Client: The target is a helix-turn-helix domain-containing protein from Cellulomonas.

Target sequence: MNHYASPAGGDKSPQPLISGLEPLLSIETLAEYVGVPVVTIYRWRTEGKGPCATRIGRHLKFALSDVQAWLGTVREAAPGVERAGE

Starting antibody Fv, numbered sequentially along each chain: VH: EVQLVESGPALVKPTQTLTLTCSFSGFSLSNSNVIVSWIRQPPGKALEWLALIASKGSFEYITYSSSLKTRLTISKDTSKSQVVLTMTNMDPVDTATYYCAREVVIPDTDTAYFDLWGRGTLVTVSS VL: QPVLTQPPSASGTPGQRVTISCSGSSSNIGRYLVSWYQQVPGTAPKLLIYGDDERLSGVPDRFSGSKSATSASLAISGLQSEDEADYYCAAGDGSSDDDEVFGGGTKLTVL

Modelled complex:
């Protein structure tokens, strides 16, 4: 879900996009975070999956916002009442 | 035809600065998957990577060998299709054949390989 | 000493299979894909294998690459006299400011 707009009266959740300094994750950090080997991330990319990346030289860097957007696409619906009522 | 050609002095005295030029044709550095590197090889010894430059539009990415980085400078001249390496304070141990090479990044990975090499230029450092 | 360790020499007779090892660590061979180069004396290196096991177009299929953990291997089956050359492995190195590193090289002699 693309929830850029805040709920009524709510403060923006702290999205850590630092003004003037973009937080970019290394592929190693992404691999550690999701619990897979780096070669698995290569495989996702070959299959057209996984978070978008920025290529810097030979390196792949991942903006936090792109990782979060990708996590949204692989997120399962909350367990419980919604699943039972479907 | 795709090629790279190294040029520069064959003889350099100790303490002098070496300047090498890699002239290339048949490809562009503005291609985001293309990198130009310098590698050297002392006579009878192993290959040693020195520096690379990659570019995309006005953005440049440069990396130097960690052991030599205080002595190296790499730059490009897009109007001449050239890459220039400068190495300061030359010493007889720096005698080597110097190669420029093209690297290509394997799609969807962060690994590159050297798919095209110049013929190399021998630089002798001697008084 | 080189970051990637290769035997300094290898030999075989025509028709044999020889292997050339390349030993590294989790920061290089264990992290990055390996490439292999052939250098005939007096000439520039040329690419044989990239991506651990992908043969460059035009390279005979008797050349093959493989990797296990932090060690890579180049195998040459059906050895021929023109295979006499120096062989180098290469990989990225995440432990030293993103250097690219070569093995020390292996001189292959065909007896």
């Amino acid at each position: 879900m693309n929830h850029y707009a805040s709920p009524a009266g709510g403060d923006k959740s702290p999205q850590p996009l630092i003004s003037g300094l973009e937080p970019l994750l290394s592929i190693e950090t992404l691999a550690e975070y999701v619990g897979v080997p780096v070669v698995t991330i290569y495989r996702w990319r070959t299959e057209g999956k996984g978070p978008c990346a920025t290529r810097i030289g030979r390196h792949l860097k991942f903006a936090l916002s792109d990782v979060q957007a990708w996590l949204g696409t692989v997120r399962e619906a909350a367990p419980g009442v919604e699943r039972a009522g479907e | 035809e795709v090629q790279l050609v190294e040029s520069g002095p064959a003889l350099v005295k100790p303490t002098q600065t070496l300047t090498l030029t890699c002239s290339f044709s048949g490809f562009s550095l503005s291609n985001s998957n293309v990198i130009v590197s310098w590698i050297r090889q002392p006579p009878g010894k192993a290959l040693e990577w020195l520096a690379l430059i990659a570019s995309k539009g006005s953005f440049e990415y440069i990396t130097y060998s960690s052991s030599l980085k205080t002595r190296l400078t790499i730059s490009k001249d897009t109007s001449k299709s050239q890459v220039v390496l400068t190495m300061t304070n030359m010493d007889p141990v720096d005698t080597a054949t110097y190669y420029c090479a093209r690297e290509v990044v394997i799609p969807d990975t962060d690994t590159a390989y050297f798919d095209l090499w110049g013929r190399g230029t021998l630089v002798t450092v001697s008084s | 000493q080189p970051v990637l360790t290769q035997p300094p020499s290898a030999s075989g007779t025509p028709g044999q299979r020889v292997t050339i090892s390349c030993s590294g660590s989790s920061s290089n061979i264990g992290r990055y894909l390996v490439s292999w180069y052939q250098q005939v004396p007096g000439t520039a290196p040329k690419l044989l294998i990239y991506g651990d096991d992908e043969r460059l177009s035009g390279v005979p299929d008797r050349f093959s690459g493989s990797k296990s953990a932090t060690s890579a291997s180049l195998a040459i089956s059906g050895l021929q006299s023109e295979d006499e050359a120096d062989y180098y492995c290469a990989a990225g190195d995440g432990s030293s400011d993103d250097d690219e590193v070569f093995g020390g090289g292996t001189k292959l002699t065909v007896l």

Consultant: All structures and binding effects discussed here are predictions; none are measured.

Client: What happens with heavy-chain Ile106→Trp, Thr109→Tyr and Asp110→Ser in CDR-H3, plus light-chain Leu33→Met in CDR-L1?

Consultant: Predicted binding is greatly reduced, so the starting design remains the parent sequence. There, heavy-chain Thr109 and Asp110 and light-chain Leu33 all rest against target Tyr42, with Asp110 hydrogen-bonding to it, while heavy-chain Ile106 grazes target Arg55. Disrupting the cluster around Tyr42 is a plausible cause, but the variant has no reliable pose, and no single replacement can be blamed.

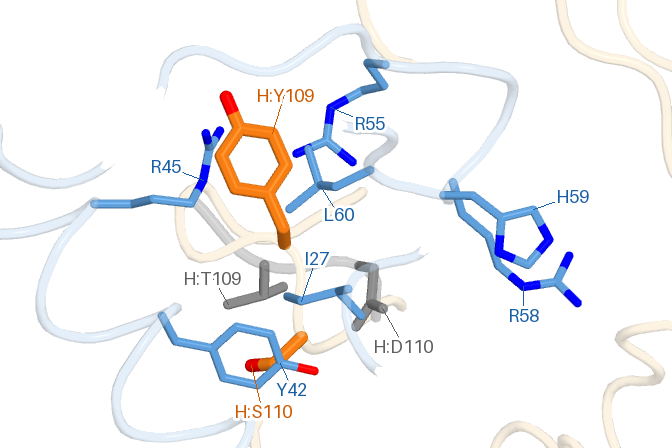
Heavy-chain Thr109→Tyr and Asp110→Ser are overlaid on the parent pose, with old side chains gray, new ones orange, and target residues, including Tyr42 and Arg55, blue. These views use one predicted model apiece and draw its polar contacts as dashes; the text follows the consensus of the predictions, so the two can differ.

Client: What about light-chain Arg31→Lys in CDR-L1?

Consultant: It ranks far worse. The arginine forms a salt bridge with target Glu28, touches target Val38 and hydrogen-bonds to target Tyr42. Lysine keeps the charge but may be unable to span these partners as the broad guanidinium group does. Its own contacts are uncertain.

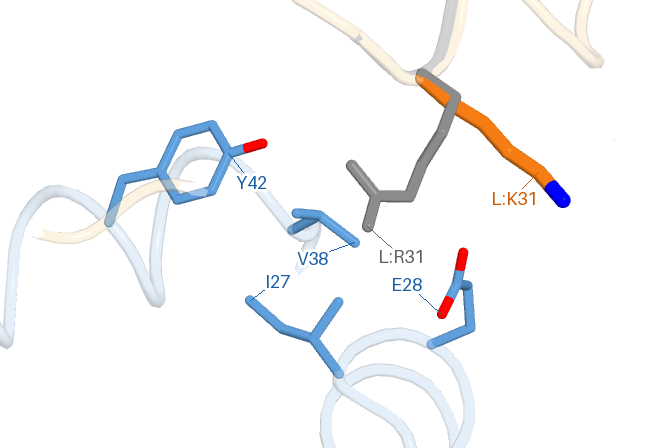
Light-chain Arg31→Lys is overlaid on the parent pose near target Glu28, Val38 and Tyr42.

Client: And heavy-chain Phe59→Tyr in CDR-H2?

Consultant: That underperforms in silico. Phenylalanine lies against target Ile56, and an added hydroxyl may suit this hydrophobic contact poorly. Without a dependable pose for the variant, that explanation is tentative.

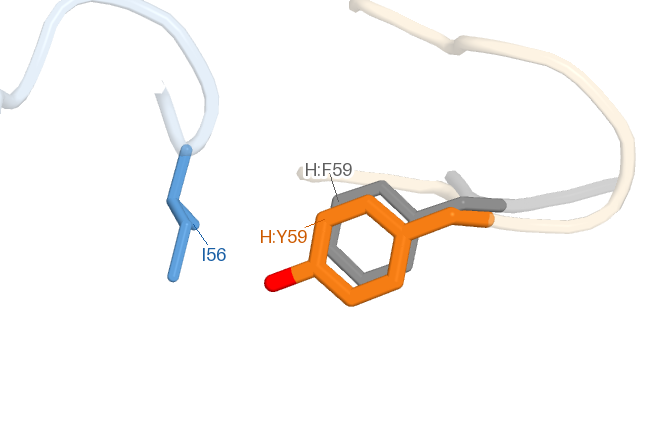
Heavy-chain Phe59→Tyr is overlaid on the parent pose beside target Ile56.

Client: How do heavy-chain Ser32→Tyr, Leu52→Phe and Phe59→Leu fare together with light-chain Tyr32→Asp?

Consultant: This step ranks worse. In CDR-H1, the new tyrosine covers target Arg55, Ile56 and Gly57, where serine only brushes Arg55, and heavy-chain Phe52 leans on target Arg58. However, heavy-chain Leu59 loses the contact with target Ile56. Light-chain position 32 stays marginal. The new aromatic contacts may not offset the losses, though the effects cannot be separated.

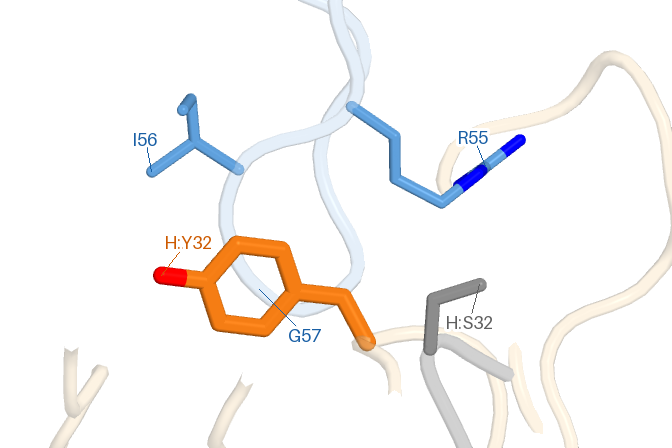
Heavy-chain Ser32→Tyr appears with target Arg55, Ile56 and Gly57, with the parent overlaid on the new pose.

Client: What does light-chain Glu100→Ser in CDR-L3 do?

Consultant: Predicted binding is improved, and this becomes the parent sequence. Serine gives up the salt bridge to target Arg58, but neighbouring light-chain Asp99 takes it over and adds a backbone hydrogen bond. Heavy-chain Ala112 also meets that arginine, while light-chain Asp98 releases target His59. The gain may come from this rearrangement, since serine itself makes no steady contact.

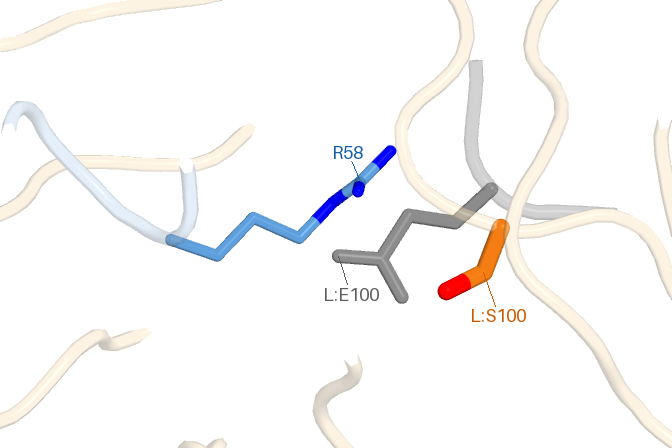
Light-chain Glu100→Ser is shown beside target Arg58.

Client: What about heavy-chain Thr109→Leu in CDR-H3?

Consultant: It ranks worse and is dropped. Both residues touch target Tyr42 and make a backbone hydrogen bond to target Arg55, so leucine adds no new partner. Meanwhile, heavy-chain Asp108 loses contact with target Thr46, which may contribute to the decline.

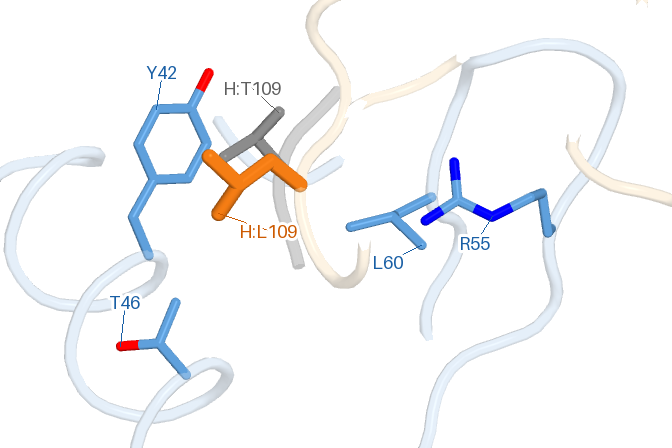
Heavy-chain Thr109→Leu is shown among target Tyr42, Thr46, Arg55 and Leu60.

Client: Suppose heavy-chain Asp108→Asn, Asp110→Glu and Ala112→Ser come with light-chain Ser100→Glu?

Consultant: The combination outperforms in silico, and all four enter the parent sequence. Heavy-chain Glu110, a methylene longer than aspartate, keeps the hydrogen bond to target Tyr42, reaches target Ile27 and bonds to the backbone of target Leu60. Heavy-chain Ser112 offers a hydroxyl to target Arg58, which also gains a salt bridge from heavy-chain Glu103. Light-chain Asp98 regains its bond to target His59, although the restored light-chain Glu100 hardly reaches Arg58.

In exchange, heavy-chain Asn108 retains only packing against target Arg45, and heavy-chain Thr109 slips off Tyr42. Longer reach and better polar pairing could explain the net gain, but no replacement is isolated here.

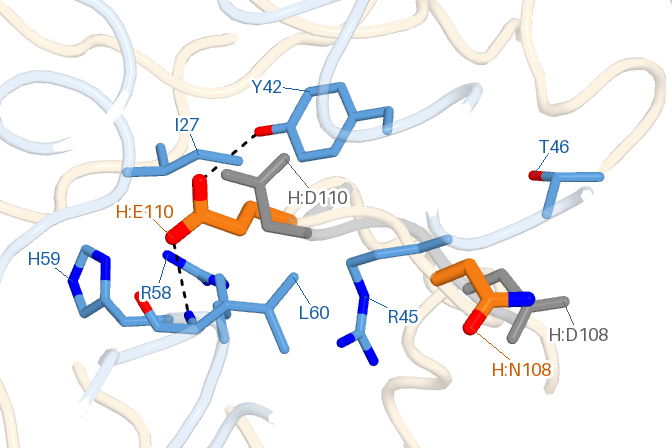
Heavy-chain Asp110→Glu and Asp108→Asn appear near target Ile27, Tyr42, Arg45 and Leu60, with the parent overlaid on the new pose.

Client: How about heavy-chain Glu103→Trp and Thr109→Trp with light-chain Gly94→Ser and Asp97→Gly?

Consultant: That is predicted to be severely damaging. Tryptophan cannot reproduce the salt bridge from heavy-chain Glu103 to target Arg58, and its bulk at 109 might disturb the backbone bond to target Arg55. Neither CDR-L3 residue steadily contacts the target in the parent sequence. The variant cannot be placed confidently, so the cause remains uncertain.

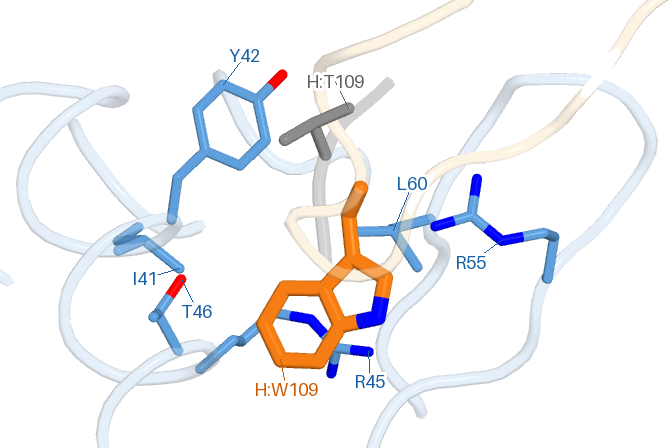
Heavy-chain Thr109→Trp is overlaid on the parent pose near target Tyr42, Arg45 and Arg55.

Client: And heavy-chain Val36→Leu, Asn108→Gly and Glu110→Asp with light-chain Leu56→His?

Consultant: Predicted binding is reduced. The shorter heavy-chain Asp110 holds target Tyr42 but loses target Ile27, Arg58, His59 and Leu60. Heavy-chain Gly108, lacking a side chain, only skims target Arg45. The other two positions stay off the interface, so the CDR-H3 replacements are the likelier causes.

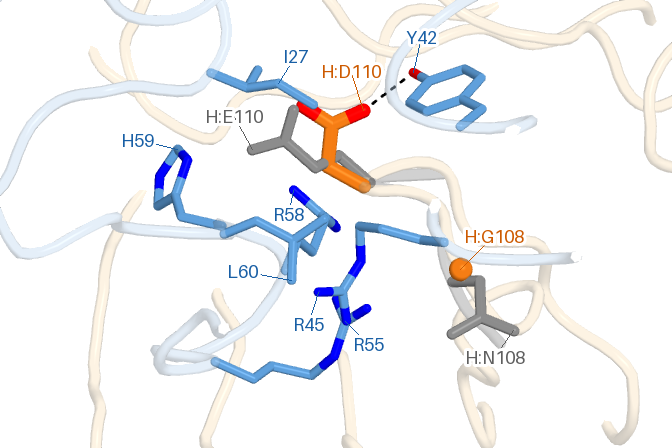
Heavy-chain Glu110→Asp and Asn108→Gly are shown with target Ile27, Tyr42, Arg45 and Leu60.

Client: What follows from light-chain Asp98→Tyr in CDR-L3?

Consultant: It underperforms in silico. Tyrosine still rests on target His59, but lacks aspartate's hydrogen bond to it and the backbone bond to target Arg58. Heavy-chain Tyr61 picks up a bond to His59, apparently without compensating. A compact polar residue seems better suited here.

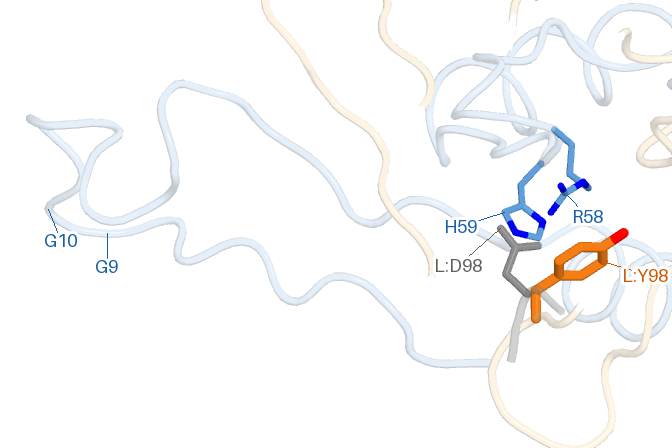
Light-chain Asp98→Tyr is shown beside target Arg58 and His59.

Client: What does heavy-chain Thr109→Leu do in the current parent sequence?

Consultant: Here it is predicted to be advantageous and is carried forward. Leucine restores the packing on target Tyr42 that threonine now lacks, while keeping the backbone bond to target Arg55. Heavy-chain Asn33 also bonds to Arg55, heavy-chain Ile35 meets target Gly57, and heavy-chain Asn108 gains a backbone bond to target Arg45. The opposite outcomes of the same replacement suggest that its value depends on the surrounding loop.

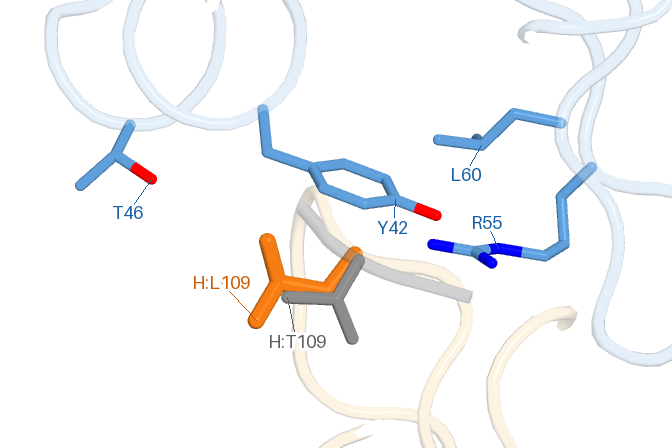
Heavy-chain Thr109→Leu appears with target Tyr42, Thr46, Arg55 and Leu60.

Client: And light-chain Asp97→Ser in CDR-L3?

Consultant: Predicted binding is essentially unchanged, so the parent sequence stays. Aspartate only grazes target His59, and serine has no lasting contact. Target Arg58 trades its bonds with heavy-chain Glu103 and Ser112 and light-chain Asp98 for bonds with heavy-chain Glu110 and light-chain Tyr32, suggesting that it accepts alternative partners.

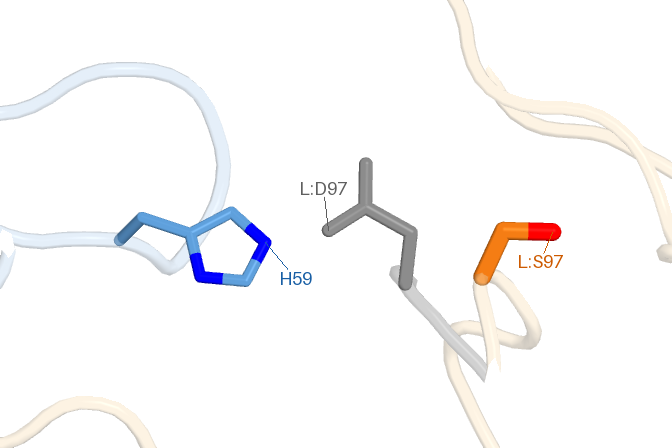
Light-chain Asp97→Ser is shown near target His59.

Client: How does light-chain Gly94→Ser fare alone?

Consultant: It ranks about the same and is not adopted. Neither residue engages the target from this CDR-L3 position. Heavy-chain Ile35 and Glu110 lose their respective contacts with target Gly57 and Ile27, at little apparent cost.

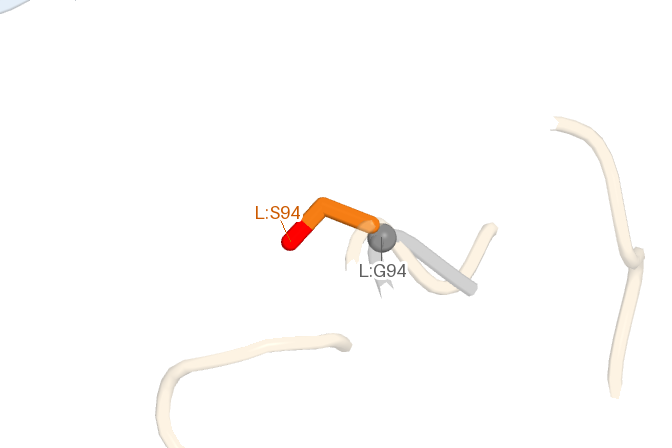
Light-chain Gly94→Ser is shown with no target residue close enough to draw.

Client: What about heavy-chain Val36→Leu alone, in CDR-H1?

Consultant: It is predicted to be tolerated, with no clear gain, so valine stays. Neither hydrophobic side chain makes steady contact with the target, which fits the neutral result.

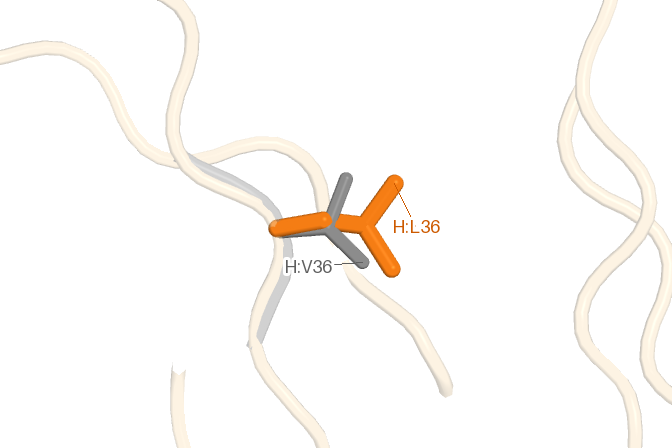
Heavy-chain Val36→Leu appears with the parent overlaid on the new pose and no target residue nearby.

Client: What happens with light-chain Glu100→Lys?

Consultant: It ranks worse. In this parent sequence, the glutamate forms a salt bridge with target Arg58, whereas lysine puts a positive charge beside it. Other bonds to Arg58 break, although light-chain Asp99 gains a salt bridge. Since neutral serine ranks better than glutamate in an earlier background, repulsion is a likelier explanation than simply losing the acid.

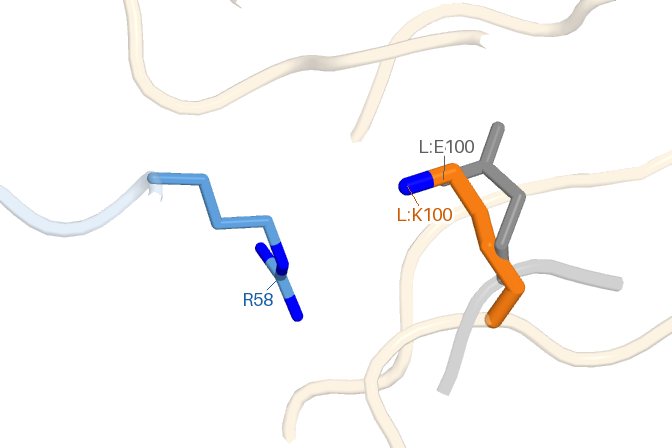
Light-chain Glu100→Lys is shown beside target Arg58.

Client: Which design ranks best overall?

Consultant: The one carrying heavy-chain Asp108→Asn, Thr109→Leu, Asp110→Glu and Ala112→Ser, with the original light chain. It ranks far better than the start, and its interface is confidently predicted.

Its sequence is: VH: EVQLVESGPALVKPTQTLTLTCSFSGFSLSNSNVIVSWIRQPPGKALEWLALIASKGSFEYITYSSSLKTRLTISKDTSKSQVVLTMTNMDPVDTATYYCAREVVIPNLETSYFDLWGRGTLVTVSS VL: QPVLTQPPSASGTPGQRVTISCSGSSSNIGRYLVSWYQQVPGTAPKLLIYGDDERLSGVPDRFSGSKSATSASLAISGLQSEDEADYYCAAGDGSSDDDEVFGGGTKLTVL

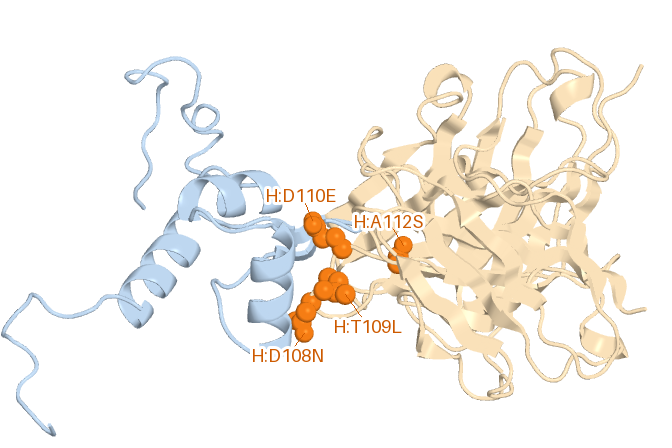
The whole final complex shows the target in pale blue, the binder in pale orange, and side chains differing from the start as orange spheres.

Client: So what does this target want from a binder?

Consultant: The predictions favor engaging both its helical face around Tyr42 and its strand-and-loop stretch from Arg55 to Leu60. Heavy-chain Glu110 links the two with a long acidic side chain. Beside it, hydrophobic Leu109 packs against Tyr42, but helps only once the neighbouring replacements are present. Light-chain 31 prefers arginine for target Glu28 and Tyr42, heavy-chain 59 prefers phenylalanine for target Ile56, and light-chain 98 prefers aspartate for target His59. Target Arg58 suits acidic or small polar partners, such as heavy-chain Glu103 and Ser112 and light-chain Glu100, with some freedom in their arrangement.

The predictions argue against placing positive charge beside target Arg58 and, less certainly, against loading CDR-H3 with large aromatics. Even conservative replacements at established contacts can reduce predicted binding, so each needs judging in its own sequence context.